# Minibinder mutations against a Clostridium DUF1540 domain-containing protein

Target sequence: MTTLRCGVTDCNHNKQNCCCNIEITVGGQEAEIPSDTRCKNFDYKYEALSSDIRDINPNLYINCCVDKCIYNKAQMCTAKEIEVGNNLKSYESDTQCNTFVER

Starting minibinder: SAKSDLAFLDEMQKKVLQGLLQRYQKQQAELQQALKNSGFYARNPKAYQRAKQHQKRNYYRRVRQTQRRFRRKKQRVRRLARRKRNQ

Folding the sequences together gives this model.
Amino acid sequence: MTTLRCGVTDCNHNKQNCCCNIEITVGGQEAEIPSDTRCKNFDYKYEALSSDIRDINPNLYINCCVDKCIYNKAQMCTAKEIEVGNNLKSYESDTQCNTFVER
Amino acid sequence: SAKSDLAFLDEMQKKVLQGLLQRYQKQQAELQQALKNSGFYARNPKAYQRAKQHQKRNYYRRVRQTQRRFRRKKQRVRRLARRKRNQ
């Protein structure tokens, strides 16, 4: 289980910088820098809910396709804590794993 | 080692599946409580049954997806181990 801080506040799954999913997938199999990675579960929030009763749980399971990451073991993240943020460099992805470290 | 990676994946799969079950049980309890606390579902029993079935279908879909994901990870571990033996 990994503690996630998610700064992608325009994602429907984001609540108080946590993810409401129990499991996510980080993509970018050939990534060499953090901006080559992405959260495959990103779901753009078109409308803010007036009430959000979902429980806050900072811990979840992270599938990871990024083989070059030092935290990747058998396509699961083994980092104790990761951060996901906005991707300012990619035209194709709004998210990135800021904790990615290449081997 | 491949043995270590397979054991790790087996443990993680069990934990993810248990988490999905716990979330589903919580959702079921919350839906039952909504029936007791709100007249909406009492007046609309088909809506209650549709909500109940949606939760069930979503749970089983998530379980199948998780099982497929871990099967693929284990297969990948085994393929990489075979390739190393052939070098």
């Amino acid at each position: 289980m990994t503690t996630l801080r998610c700064g992608v506040t325009d994602c429907n799954h984001n609540k108080q910088n946590c993810c409401c999913n129990i499991e996510i997938t980080v993509g970018g199999q050939e990534a060499e820098i953090p901006s080559d990675t992405r959260c495959k579960n990103f779901d753009y929030k078109y409308e803010a809910l007036s009430s959000d009763i979902r429980d806050i749980n900072p811990n979840l399971y992270i599938n990871c396709c990024v083989d070059k990451c030092i935290y990747n073991k058998a396509q699961m993240c083994t980092a104790k804590e990761i951060e996901v943020g906005n991707n300012l460099k990619s035209y194709e992805s709004d998210t990135q794993c800021n904790t990615f470290v290449e081997r | 080692s491949a043995k270590s990676d397979l054991a790790f994946l087996d443990e993680m799969q069990k934990k993810v599946l248990q988490g999905l079950l716990q979330r589903y049980q919580k959702q079921q309890a919350e839906l039952q409580q909504a029936l007791k606390n709100s007249g909406f579902y009492a007046r609309n029993p088909k809506a209650y049954q549709r909500a109940k079935q949606h939760q069930k279908r979503n749970y089983y879909r998530r379980v199948r997806q998780t099982q497929r994901r871990f099967r693929r990870k284990k297969q990948r571990v085994r393929r990489l181990a075979r390739r190393k033996r052939n070098q």

Every structure and binding outcome here was predicted computationally, and none came from an experiment.

## Step 1: K15G + K73L

K15G + K73L ranked lower than the starting design. Glycine gave up most of the packing against target Y61 in binder helix 1. In helix 3, leucine still touched target Q75 but lost the lysine's contact with M76 and its hydrogen bonds to N63 and the Q75 backbone, which a hydrocarbon side chain cannot make. The start remained the working design.

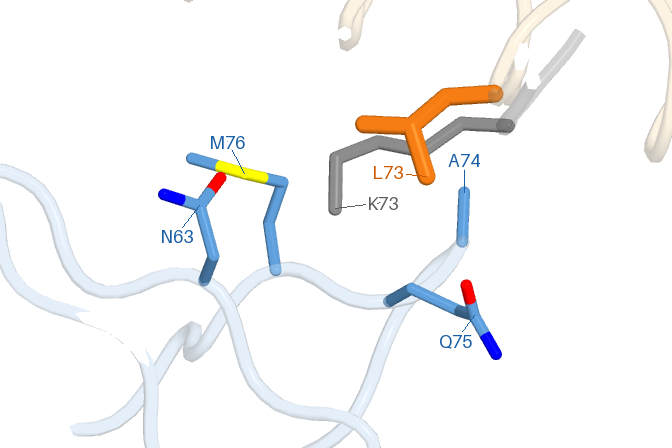
K73L near target N63, Q75 and M76, with the old side chain gray, the new one orange and target residues blue. The close-ups each come from a single predicted structure, whose polar contacts are dashed; the text goes by what most predictions agree on, which may be fewer bonds.

## Step 2: F8Y + K26E + F70Y

The predicted effect of F8Y + K26E + F70Y was strongly negative, and no reliable complex emerged. Binder F8 had rested on target K73, M76 and T78, and binder F70 on M76. Added hydroxyls may have suited this methionine poorly, while K26E put a like charge in place of target D55's salt-bridge partner.

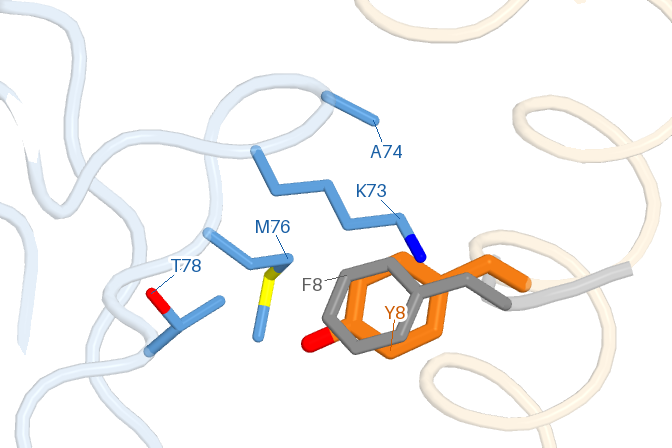
F8Y beside target K73, A74, M76 and T78.

## Step 3: M12I + L20P + F70L

M12I + L20P + F70L ranked far lower, with the binder's placement uncertain. The original residues had touched target Y61, I22 and M76, respectively. Proline may have disrupted helix 1, though the other mutations could also have contributed.

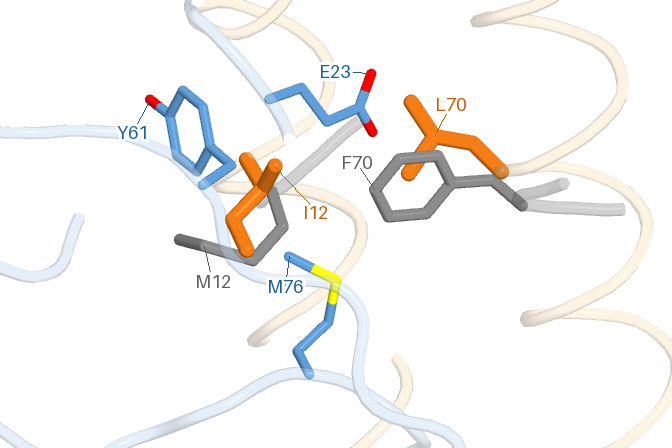
M12I and F70L with target E23, Y61 and M76.

## Step 4: L9I + K73E

L9I + K73E was computed to be highly unfavorable and gave no dependable model. Binder L9 had packed against target A74, a fit that isoleucine's branching could alter. Glutamate could not replace binder K73 as a hydrogen-bond donor to target N63 and Q75.

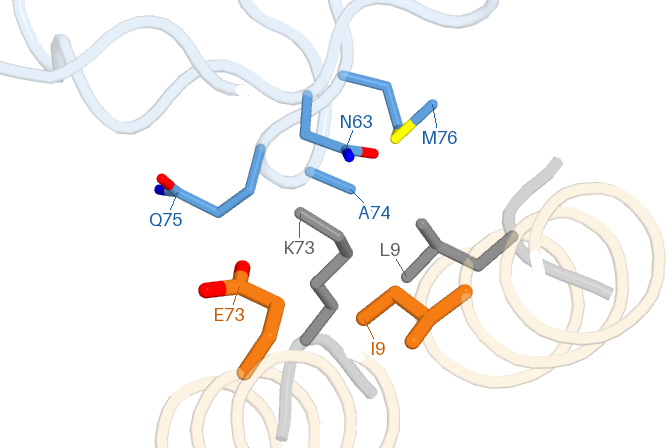
K73E and L9I near target N63, A74, Q75 and M76.

## Step 5: T66V + F70V

With T66V + F70V, the design ranked much lower and could not be placed reliably. Binder T66 had only grazed target E23, so losing the F70 ring against target M76 seemed the likelier cause.

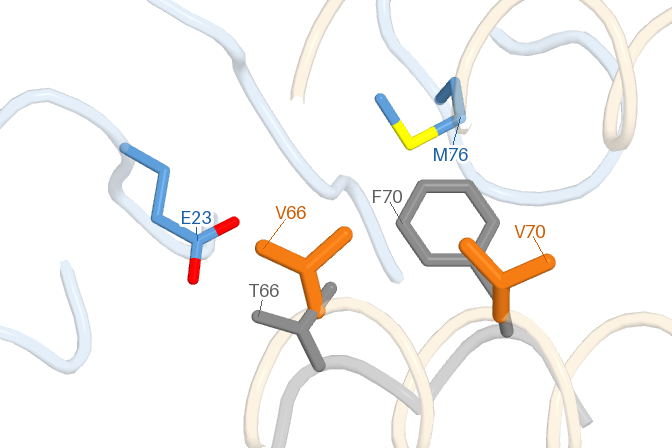
F70V and T66V with target E23 and M76.

## Step 6: R23L + R76K + V77G

R23L + R76K + V77G had a negative predicted effect. Leucine lost binder R23's hydrogen bond to the target C20 backbone and its packing on I22, and glycine lost a faint contact with target A74. Binder K76 preserved the salt bridge to target D67 and the contact with Q75, suggesting that the cost lay elsewhere.

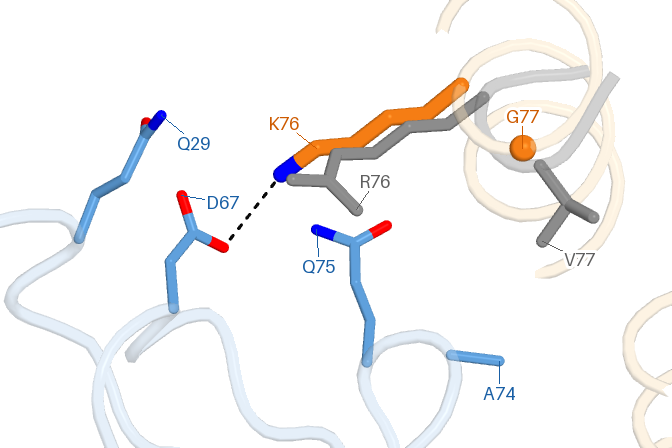
R76K and V77G near target Q29, D67, A74 and Q75.

## Step 7: D5Q + F70L

D5Q + F70L ranked far below the working design, leaving the binding mode unresolved. Binder D5 had lain against target A74, and glutamine removed its charge. Leucine kept binder position 70 hydrophobic but perhaps covered target M76 less well than a flat ring.

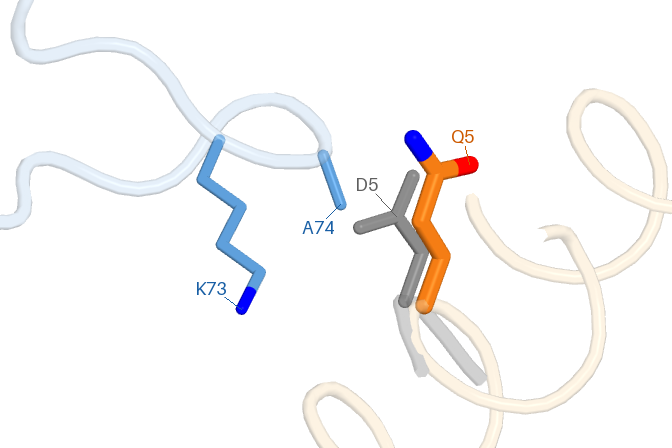
D5Q beside target K73 and A74.

## Step 8: F8Y + F70R

The computed effect of F8Y + F70R was strongly negative, with no trustworthy complex. Both phenylalanines touching target M76 became more polar, which may have spoiled the nonpolar cover over that residue.

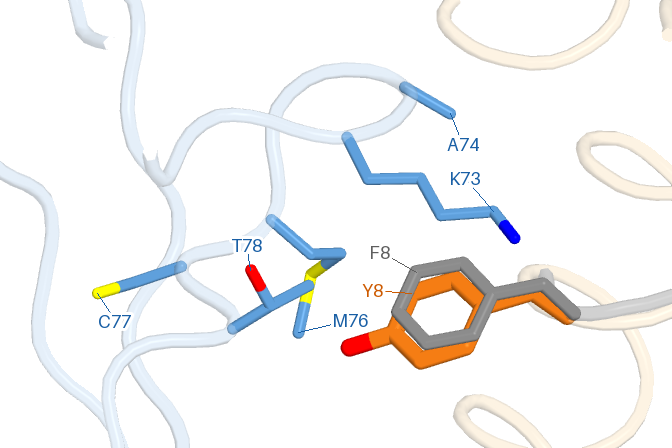
F8Y, laid onto the earlier design's pose, with target K73, A74, M76, C77 and T78.

## Step 9: D5N + L9Y + K73N

D5N + L9Y + K73N was computed to be very unfavorable, and the binder's position became uncertain. Two residues contacting target A74 changed, one to a bulky ring. At binder position 73, asparagine could donate hydrogen bonds but was probably too short to reach both target N63 and Q75.

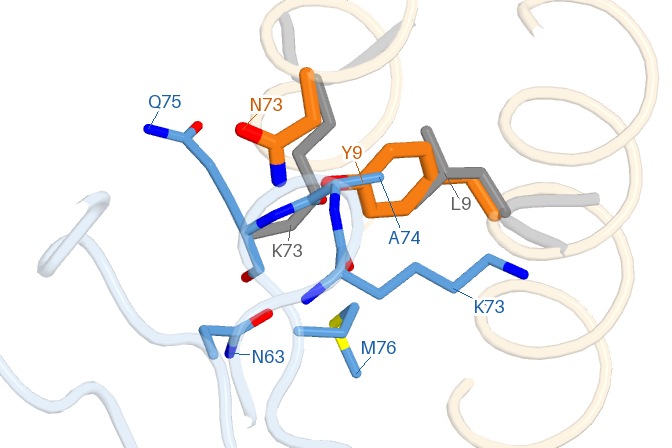
K73N and L9Y, laid onto the earlier design's pose, near target N63, K73, A74, Q75 and M76.

## Step 10: R23A + R76E

R23A + R76E ranked lower. Alanine lost the contacts with target C20 and I22. Glutamate broke the salt bridge to target D67 and only brushed Q75. Both long, positive side chains seemed useful, although their contributions were not separated.

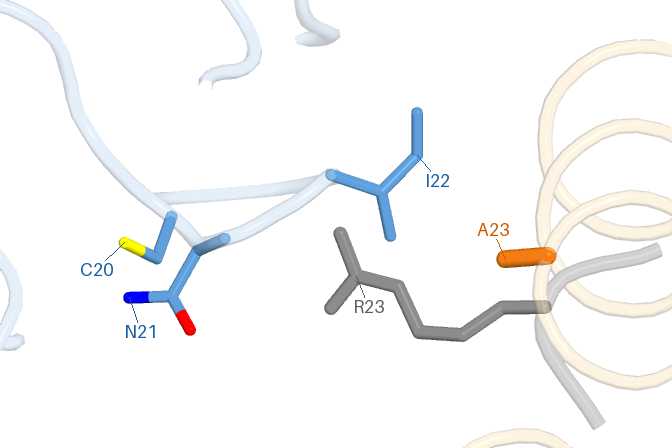
R23A beside target C20, N21 and I22.

## Step 11: D5E + R69K + F70L

Despite conserving charge, D5E + R69K + F70L had a large negative predicted effect and yielded no reliable structure. Lysine could in principle have kept binder R69's salt bridge to target E23. Suspicion again fell on losing binder F70 from target M76, though it was never mutated alone.

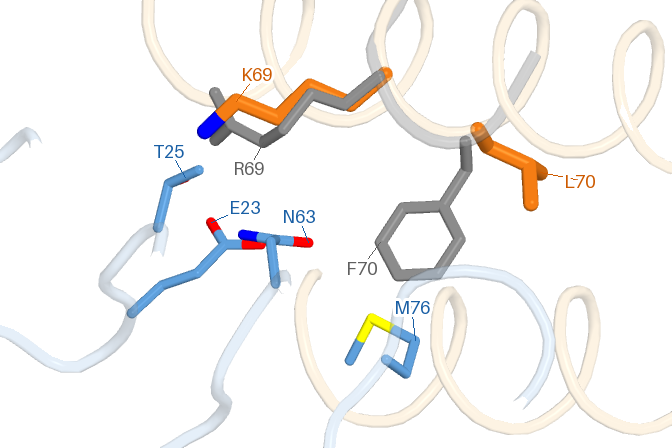
R69K and F70L, laid onto the earlier design's pose, with target E23, T25, N63 and M76.

## Step 12: Q27E + T66V

Q27E + T66V ranked higher and became the working design. Binder position 27 had no stable target contact before or after, and V66 grazed target E23 as threonine had. The contacts did not explain the gain. Tolerance of T66V here pointed further toward F70V as the problem in step 5.

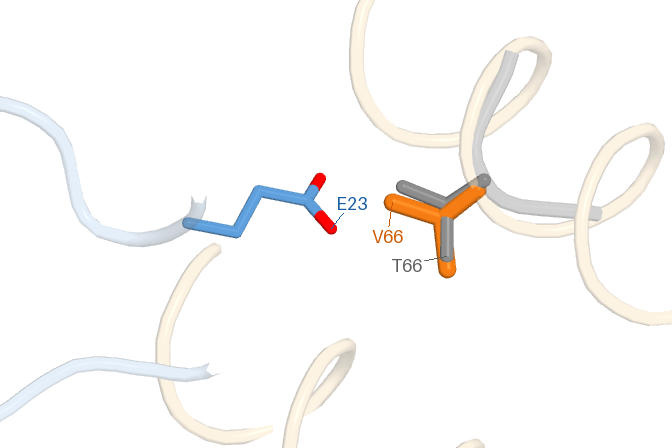
T66V beside target E23.

## Step 13: L9Y + K15Y + G19A

L9Y + K15Y + G19A ranked far lower, without a dependable binding mode. All three enlarged helix 1 residues, which had faced target A74, Y61 and, marginally, I22. Crowding was a possible cause.

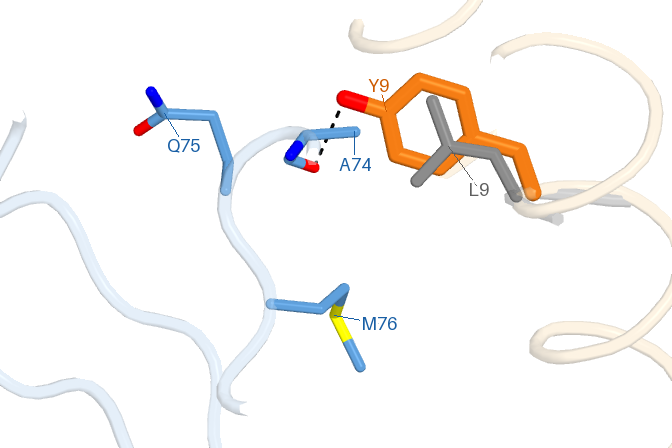
L9Y near target A74, Q75 and M76.

## Step 14: V16T + R23F + R62K

V16T + R23F + R62K was computed to be strongly unfavorable. Binder T16 still touched target Y61, though with a more polar side chain, and position 62 made no lasting contact either way. Binder F23 kept the packing on target I22 but lost the hydrogen bond to the C20 backbone, suggesting that bulk alone could not replace arginine.

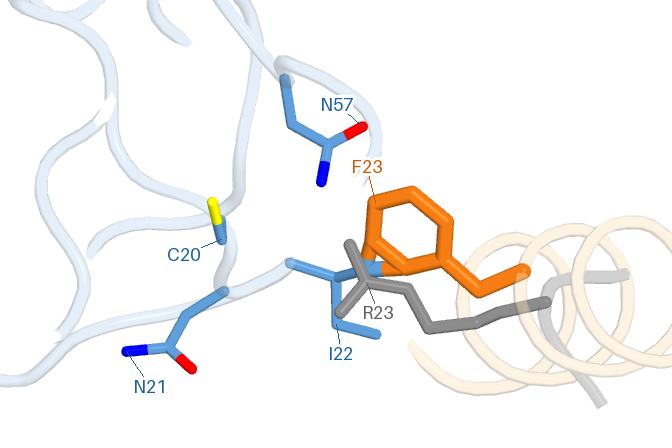
R23F with target C20, N21, I22 and N57.

## Step 15: V16M + L20Y

The predicted effect of V16M + L20Y was positive, and both were carried forward. Valine had touched only target Y61, whereas the longer methionine also reached E23 and M76. Leucine barely met target I22 in the working design, but tyrosine packed against I22 and E23 and hydrogen-bonded to E23. Together they appeared to fill out the contact with the target's strands.

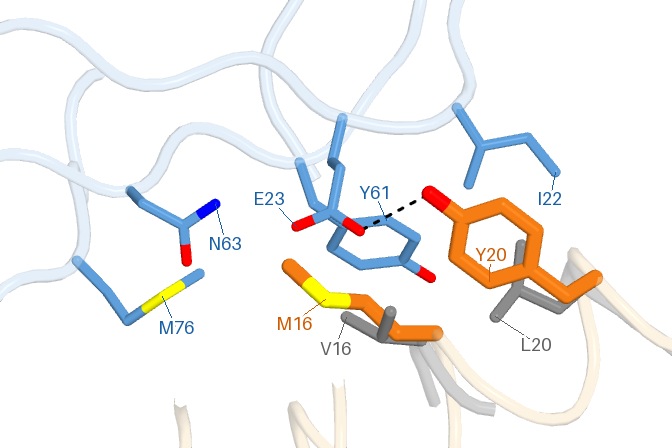
V16M and L20Y with target I22, E23, Y61, N63 and M76.

## Step 16: S4D + F8W + L9F

S4D + F8W + L9F ranked much lower, and the complex could not be modelled with confidence. Binder S4 had skimmed target K73, while F8 lay against target K73 and M76, and L9 against A74. Two larger rings may have overcrowded this loop.

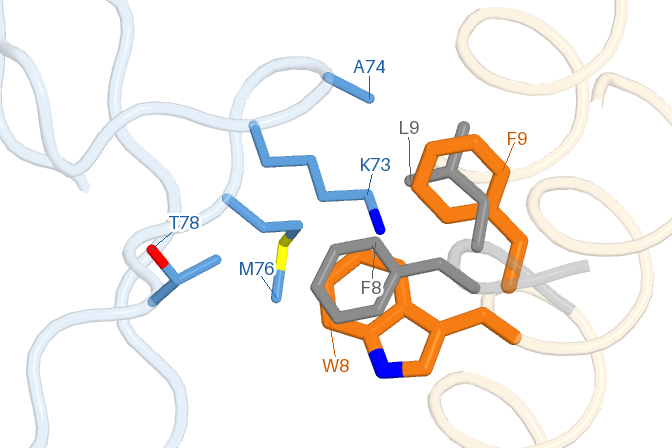
F8W and L9F near target K73, A74, M76 and T78.

## Step 17: K15L + Y20D

K15L + Y20D was computed to be unfavorable. Leucine made little contact with target Y61. Aspartate lost the tyrosine's packing and hydrogen bond with target E23, which may have repelled it, and hardly touched I22. Elsewhere, binder D5 and R62 gained salt bridges to target K73 and E23, respectively, but binder R23 lost its bond to target C20, and binder K26 its bridge to D55.

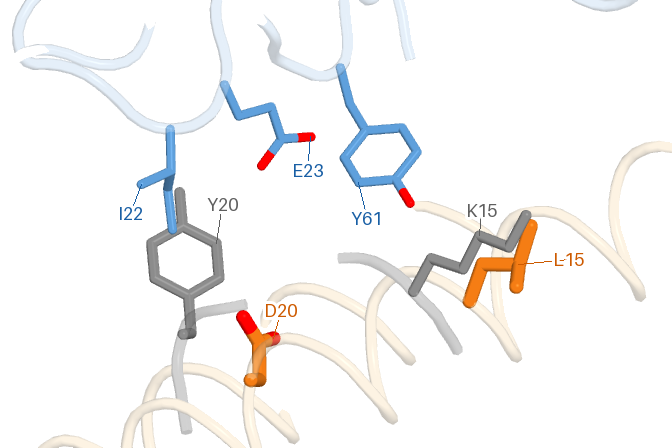
Y20D and K15L with target I22, E23 and Y61.

## Step 18: M12Q + K15G + M16I

M12Q + K15G + M16I ranked higher and became the working design. Glutamine kept the methionine's packing on target Y61 and M76. Isoleucine retained target E23 and Y61 but lost M76, and glycine barely touched Y61. Binder R69 gained a hydrogen bond to target N63, which may have helped, though no single mutation could be credited. The tolerance of K15G suggested that K73L had been the costlier change in step 1.

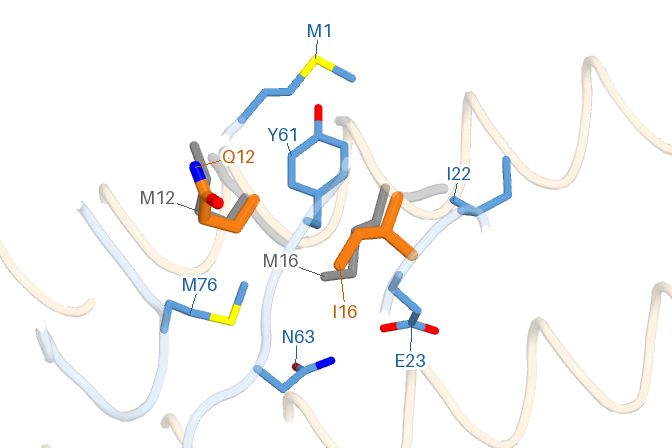
M16I and M12Q with target M1, I22, E23, Y61, N63 and M76.

## The final design

The best design carried M12Q + K15G + V16I + L20Y + Q27E + T66V. It ranked far higher than the start and had a confidently predicted interface.

Final sequence: SAKSDLAFLDEQQKGILQGYLQRYQKEQAELQQALKNSGFYARNPKAYQRAKQHQKRNYYRRVRQVQRRFRRKKQRVRRLARRKRNQ

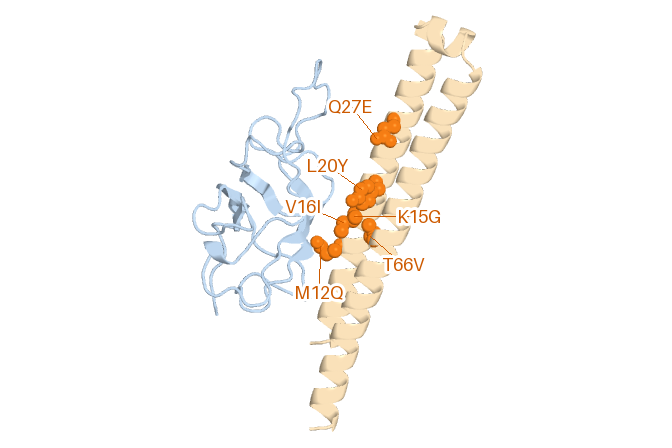
The final complex, with the target pale blue, the binder pale orange and side chains that differ from the start as orange spheres.

## What the predictions favor

The predictions favored phenylalanine at binder positions 8 and 70 against target M76, with D5 and L9 against target A74. Every variant that changed one of these ranked far lower, although each carried several mutations.

Along helix 1, target Y61 accepted methionine or glutamine at binder position 12 and a nonpolar residue at 16, while the side chain at 15 appeared dispensable. Tyrosine suited binder position 20, offering a ring for target I22 and a hydrogen bond for E23.

Long, positive side chains supplied the other polar contacts: binder R23 to the target C20 backbone, K26 to D55, R69 to E23 and N63, K73 to N63 and the Q75 backbone, and R76 to D67.

The predictions argued against acidic residues facing target E23, D55 or D67, proline within helix 1, larger rings at binder positions 8 and 9, and replacements for binder R23 or K73 that give up their hydrogen bonds.